# Side-chain replacements in a nanobody against an anti-anti-sigma factor

A leucine near the end of a helix stood out in the target site, contacted by the nanobody through both its side chain and its backbone. The target was the anti-anti-sigma factor of Actinophytocola algeriensis, possibly a single domain of it. All structures and effects on binding described here came from a predictive model, not from laboratory measurement.

Target sequence: MGEVDLTTAPLLSAQLELAEAVVVPPAPVILDLTRVTFFESAGVNVLLDHHGRCTELGTRLQVVGSRSVTRVLALVGVDKVIQVVSSQPGPPSESPSLA

Starting nanobody: QVQLQESGGGLVQAGGSLRLSCTASGRTFIIVNMGWFRQAPGKEREFVATVRWSGGSTDYADSVKGRFTISRDNAKNTVYLQMNSLKPEDTAVYYCAALVEIPGRPGGYKLYWGQGTQVTVSS

Folding the sequences together gives this model.
Amino acid sequence: MGEVDLTTAPLLSAQLELAEAVVVPPAPVILDLTRVTFFESAGVNVLLDHHGRCTELGTRLQVVGSRSVTRVLALVGVDKVIQVVSSQPGPPSESPSLA
Amino acid sequence: QVQLQESGGGLVQAGGSLRLSCTASGRTFIIVNMGWFRQAPGKEREFVATVRWSGGSTDYADSVKGRFTISRDNAKNTVYLQMNSLKPEDTAVYYCAALVEIPGRPGGYKLYWGQGTQVTVSS
């Protein structure tokens, strides 16, 4: 489970749906991506969709990720709409890859 | 739905310049962020430059700093990439990306991609 791409994005969505089903608002839904090494654009739109679902539920989505994942999310602007926290330093100043 | 349309690509000699444009159009939306990525044959898509729509702060890949400038025209929902001192290594399909908010639904955000425009730099 080192990457999120078109093949694995449905698994991410399913895990978020399960967390949303059991959350007691206003407690956040916390998604741990600290073991993810590669994050494609399909994954970005899953996060954005579930941000919307969490908002409708009266809660919020919080993402914890590596520095490389956190950097990708910042470059596309997601850090302005979803709380994104880095738990470990990633390689600094790399050019992230998106498919 | 939001559609992104790139333009301005083409063939240019090394040392030359090109200016890319990308316009967002569609139903009511608010742009949060726009930027440029590129993909050379056989390689993964890589970040080039981004601009935040509010405030206009920018960021660049190290490989293009000092040569490329991103800018925006808020009234036209358009982002530009001025590419100077072009090198053969800049040859790629350039893709526009936009993060937008869809008003009327709390938390309704989506990332859109354009179809790409080819930039070819010959020696």

Residues were numbered sequentially along each chain, not by an antibody scheme. That leucine, Leu75, lay in the target stretch from Arg71 to Val81, and the site also included the helix from Ser41 to His51. Each round began from the working design, the best nanobody up to that point.

## Round 1: L111V

Binder Leu111, in CDR3, packed against target Val44 and Val76, and its backbone hydrogen-bonded to target Asn45. Relative to the working design, L111V sharply lowered the predicted affinity. No reliable complex was obtained. Valine is shorter and branches next to the backbone, so it probably reached this hydrophobic patch poorly.

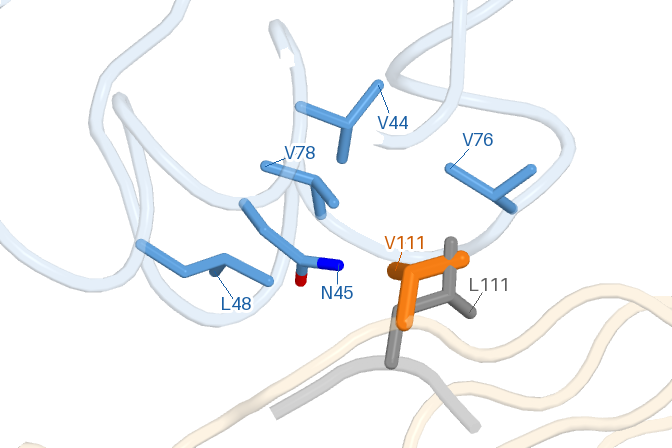
L111V beside target Val44, Asn45 and Val76, with the old side chain gray, the new one orange and target residues blue. Dashes in these pictures mark polar contacts in a single prediction; the text goes by what most predictions agree on, which may be fewer bonds.

## Round 2: N33K

Asn33, in CDR1, hydrogen-bonded to the backbone of target Leu75 and lay against Val76 and Gly77. Introduced into the binder, N33K severely compromised the computed affinity. The model could not place the variant with confidence. A long, charged lysine was probably ill suited to so close an approach to the target backbone.

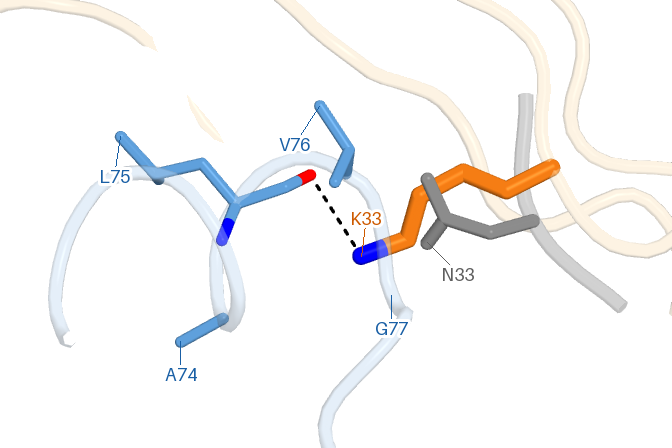
N33K near target Leu75, Val76 and Gly77.

## Round 3: L99K + L111I

In CDR3, Leu99 rested on target Leu48 and Gly77, while Leu111 contacted target Val44, Asn45 and Val76. The pair was predicted to reduce affinity greatly, and the binding mode became uncertain. Lysine may have brought charge onto a nonpolar surface, and isoleucine shares valine's early branching, but their effects could not be separated.

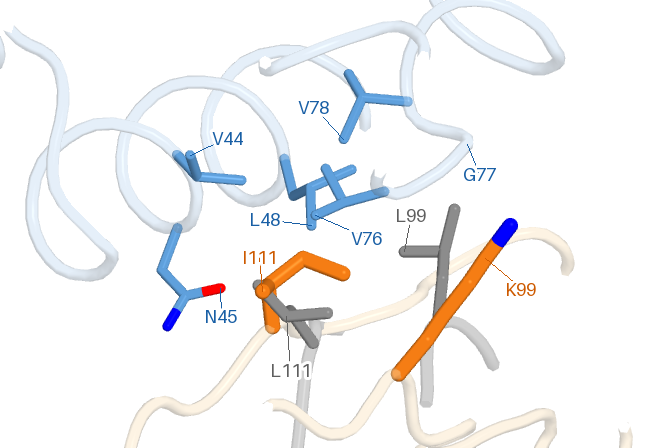
L99K + L111I among target Val44, Leu48, Val76 and Gly77.

## Round 4: N33Y

N33Y put an aromatic ring in place of the amide that bonded to the target's Leu75 backbone. Against the working design, modelled affinity fell. No dependable pose emerged. Tyrosine can donate a hydrogen bond, but its hydroxyl probably sat too far out to substitute for asparagine.

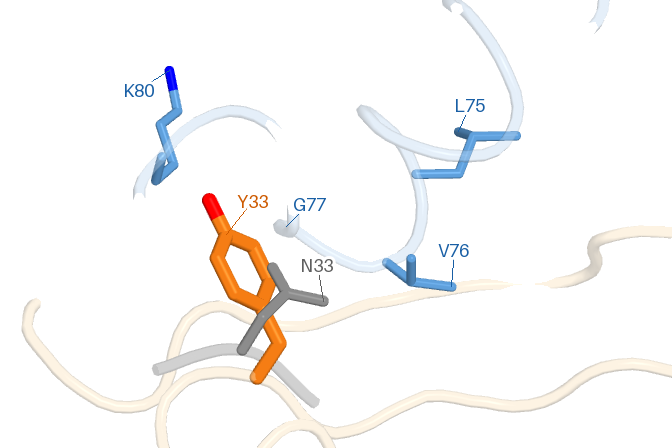
N33Y near target Leu75, Gly77 and Lys80.

## Round 5: D59S + Y109V

Asp59, in CDR2, formed a salt bridge with target Arg71, and Tyr109, in CDR3, covered target Leu48, His51 and Val81. Together, the replacements gave a much weaker predicted affinity and no credible complex. Losing the charge, the broad ring or both could have been responsible.

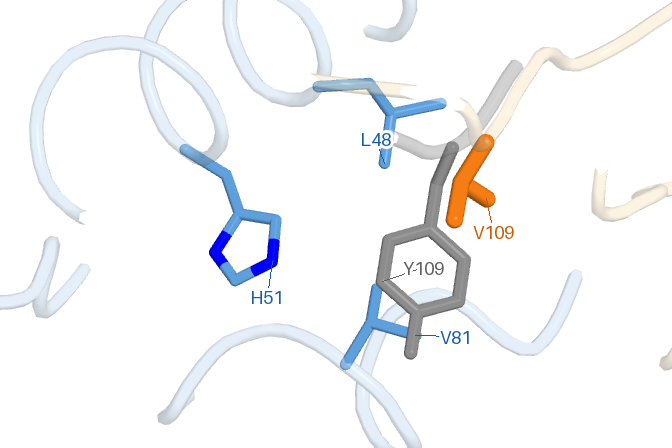
Y109V facing target Leu48, His51 and Val81.

## Round 6: N33R

N33R exchanged the asparagine beside target Leu75, Val76 and Gly77 for arginine. This was predicted to reduce affinity, and the pose was again unresolved. All three replacements here were larger than asparagine, suggesting that the space favored a compact hydrogen-bond donor.

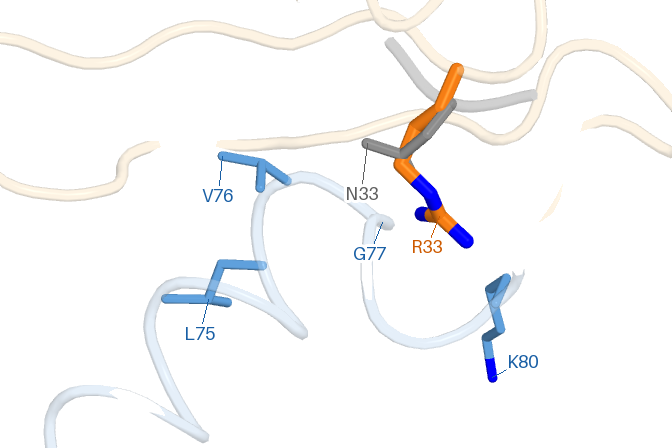
N33R near target Leu75, Val76, Gly77 and Lys80.

## Round 7: G107S

Gly107, in CDR3, only grazed target Leu48, His51, Gly52 and Thr55. With G107S, the computed affinity rose, and the variant became the working design.

Ser107 made no persistent contact with the target. Elsewhere, binder Trp113 gained a hydrogen bond to target Ser41, and Leu111 lost contact with target Val76. Serine may have restricted the loop's flexibility, although the contacts did not establish a cause.

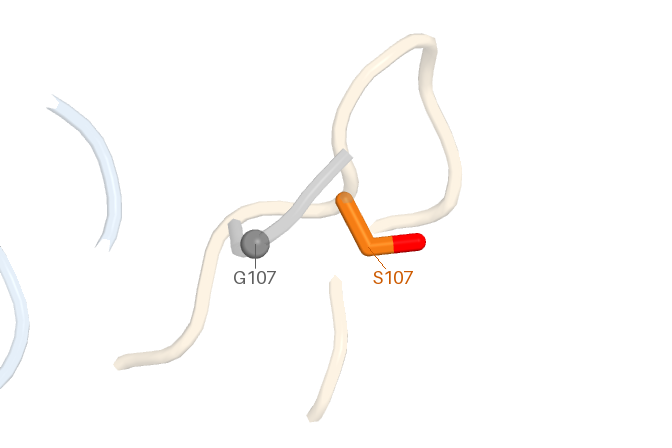
G107S with the old binder laid onto the new pose and no target residue close enough to be drawn.

## Round 8: T50Y

Thr50, in CDR2, hydrogen-bonded to the backbone of target Leu75. Introducing T50Y badly compromised the expected affinity and left no trustworthy pose. As at position 33, a bulky ring probably could not fit where a short polar group had met the target's main chain.

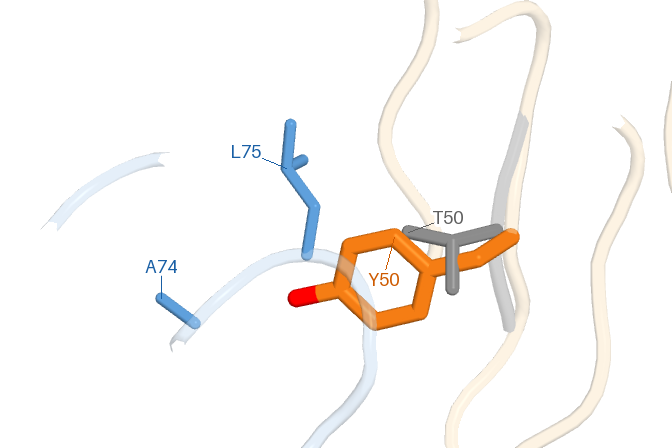
T50Y near target Ala74 and Leu75, with the variant laid onto the earlier design's pose.

## Round 9: L111F

Leu111 now packed against target Ser41 and Val44 and retained its backbone bond to Asn45. L111F was predicted to enhance affinity greatly and was carried forward.

Phe111 kept the backbone bond and contacted target Val44, Val76 and, in the C-terminal tail, Leu98. The larger ring apparently bridged hydrophobic groups from three parts of the target, consistent with the poor showing of the smaller valine.

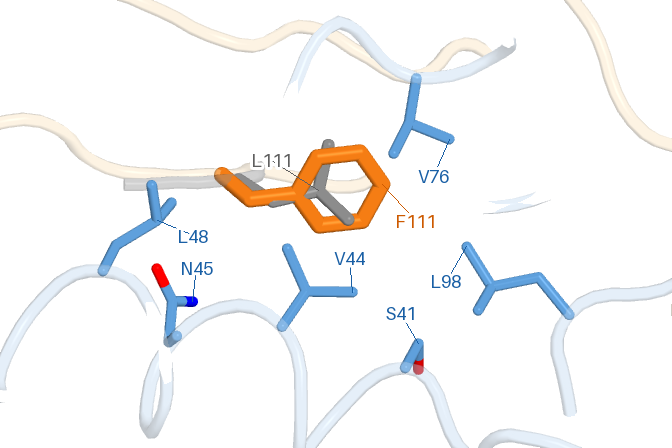
L111F among target Val44, Asn45, Val76 and Leu98.

## Round 10: R52Y + K110Y

Arg52, in CDR2, lay against target Lys80 despite their like charges, and Lys110, in CDR3, formed a salt bridge with target Asp49. Relative to the working design, the double replacement lowered the predicted affinity substantially.

Tyr52 only brushed target Gly77 and Lys80, while Tyr110 packed against Asn45 without the salt bridge. The binder shifted, drawing Asn33 off the target's Gly77. Any relief of charge repulsion seemed to be outweighed, though neither replacement was tested alone.

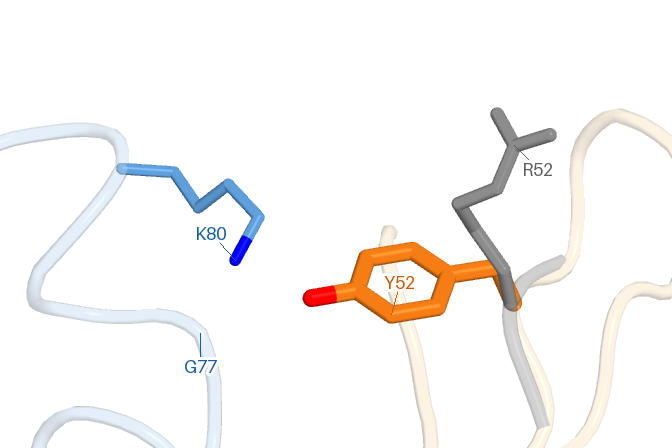
R52Y near target Gly77 and Lys80, with the old binder laid onto the new pose.

## Round 11: F111S

Phe111 spanned target Val44, Val76 and Leu98. F111S gave a far weaker modelled affinity, with no well-defined complex. Serine could in principle still make the backbone bond to target Asn45, so the loss pointed to the importance of hydrophobic bulk.

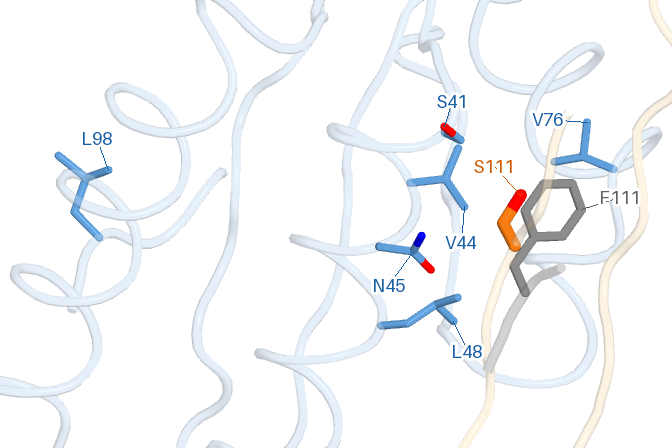
F111S among target Val44, Asn45, Val76 and Leu98.

## Round 12: Y109R

The ring of Tyr109 lay across target Leu48, His51 and Val81. Y109R was predicted to reduce affinity steeply. Arg109 made only glancing contact with Leu48 and Val81, and the pose shifted, separating binder Phe37 from target Leu98. A flexible, charged chain was probably a poor cover for this largely nonpolar patch.

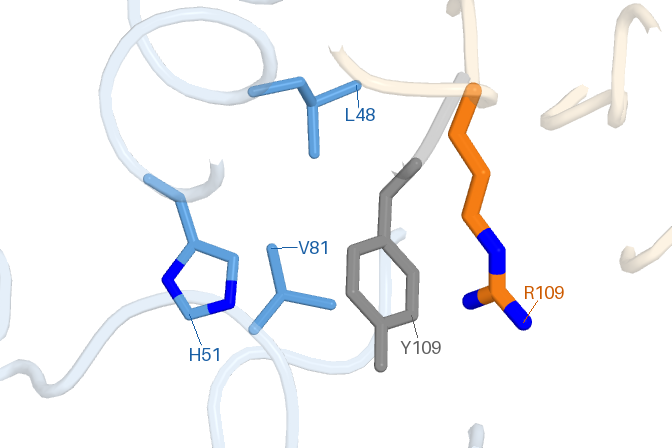
Y109R facing target Leu48, His51 and Val81.

## Round 13: D59E + K110R

Asp59 paired with target Arg71 and touched Leu75, while Lys110 paired with target Asp49. With both replacements, the computed affinity was higher, and this variant became the working design.

Glu59 kept the aspartate's contacts, and Arg110 retained its salt bridge while adding packing against target Asn45. Binder Phe37 also gained contact with target Val72. Preserving the charges while extending their reach may have improved the fit, but the gain could not be assigned to either replacement.

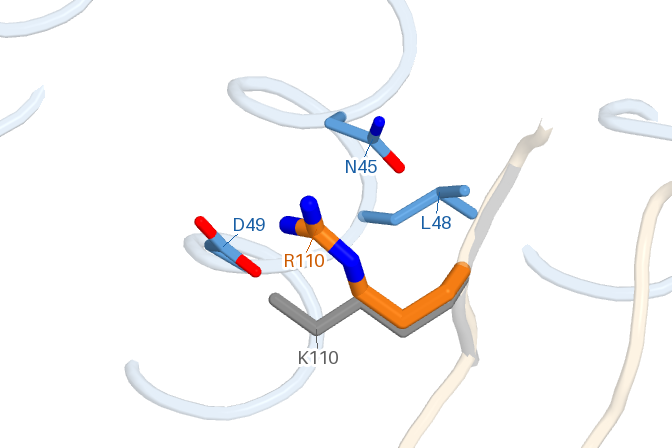
K110R near target Asn45, Leu48 and Asp49.

## Round 14: Y109W

Y109W enlarged the ring that covered target Leu48, His51 and Val81. Introduced into the working design, it weakened the predicted affinity. Trp109 touched the same three residues, so the contacts did not explain the decline. The patch may simply have matched tyrosine's shape better.

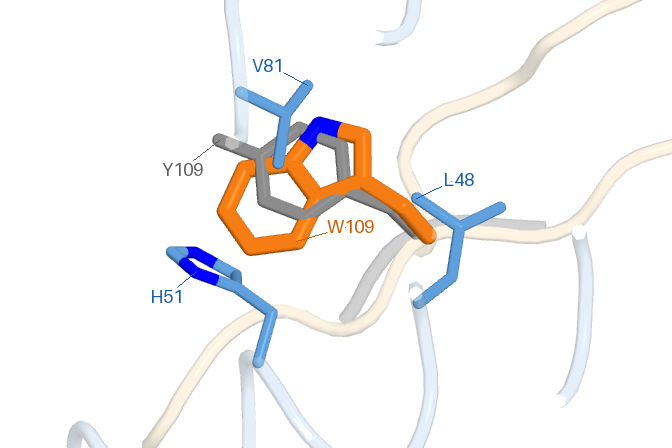
Y109W facing target Leu48, His51 and Val81.

## Round 15: E59L + L99M

Glu59 contacted target Arg71 and Leu75, and Leu99 packed against target Leu48, Gly77 and Val78. The pair was predicted to reduce affinity considerably.

Leu59 lost the salt bridge and scarcely reached Leu75, while Met99 kept Leu48 and Val78 but lost Gly77. The binder moved, bringing its framework against target Phe38. Either the missing charge or the altered packing could have driven the shift.

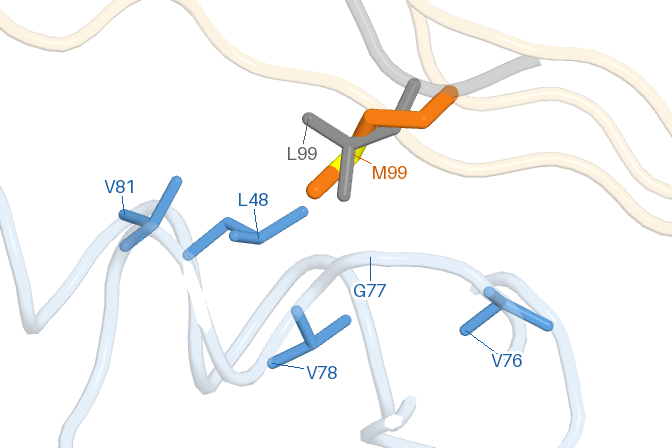
L99M among target Leu48, Gly77 and Val78.

## Round 16: L99A

L99A trimmed the leucine that met target Leu48, Gly77 and Val78 to a methyl group. Relative to the working design, the expected affinity dropped sharply, and no pose could be assigned with confidence. Alanine probably left a gap between the two target segments that leucine had bridged.

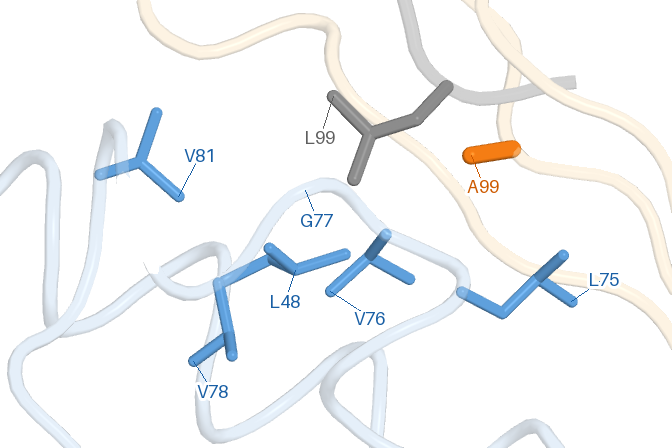
L99A among target Leu48, Gly77, Val78 and Val81.

## Round 17: L99I

L99I kept the size of the side chain contacting target Leu48, Gly77 and Val78 but moved its branch point. The modelled affinity was severely compromised. Ile99 retained Gly77 and Val78 but lost Leu48, and in the shifted pose binder Phe37 and Arg45 parted from target Leu98. The position therefore appeared to depend on leucine's shape as well as its hydrophobicity.

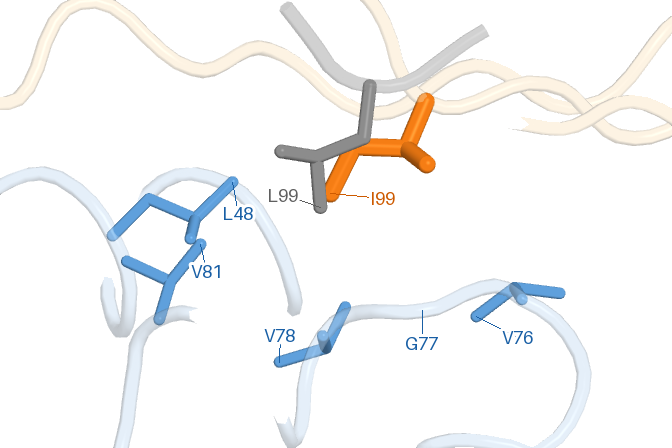
L99I among target Leu48, Gly77 and Val78.

## The resulting design

The best design, from round 13, carried D59E + G107S + K110R + L111F. Its predicted affinity was far above that of the starting nanobody, and its interface was modelled with confidence.

Final nanobody: QVQLQESGGGLVQAGGSLRLSCTASGRTFIIVNMGWFRQAPGKEREFVATVRWSGGSTEYADSVKGRFTISRDNAKNTVYLQMNSLKPEDTAVYYCAALVEIPGRPSGYRFYWGQGTQVTVSS

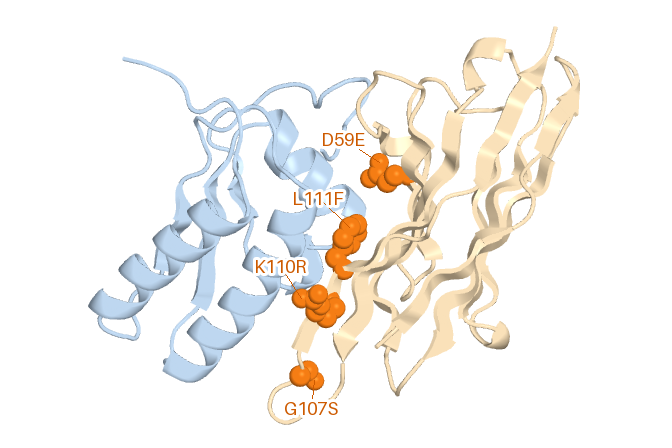
The whole final complex, with the target pale blue, the binder pale orange and side chains that differ from the start as orange spheres.

## What the predictions favored

The predictions favored a closely fitted hydrophobic center: phenylalanine at binder position 111 against target Val44, Val76 and Leu98, leucine at 99 against Leu48, Gly77 and Val78, and tyrosine at 109 across Leu48, His51 and Val81. The compact polar residues Asn33 and Thr50 bonded to the target's Leu75 backbone, and serine was preferred to glycine at 107.

Complementary charges flanked this center, with binder Glu59 facing target Arg71, Arg110 facing Asp49 and Arg52 facing Asp79, although none was tested in isolation. The framework residues Phe37, Arg45, Phe47 and Trp113, which were never varied, engaged the target's tail at Pro96 and Leu98.

The predictions argued against bulky side chains at 33 and 50, small ones at 99 and 111, and arginine at 109. Every variant that gave up a salt bridge also fared poorly, though always alongside another replacement. Even similar residues, isoleucine at 99 and tryptophan at 109, were predicted to weaken binding, suggesting that this target required matching shape as well as matching chemistry.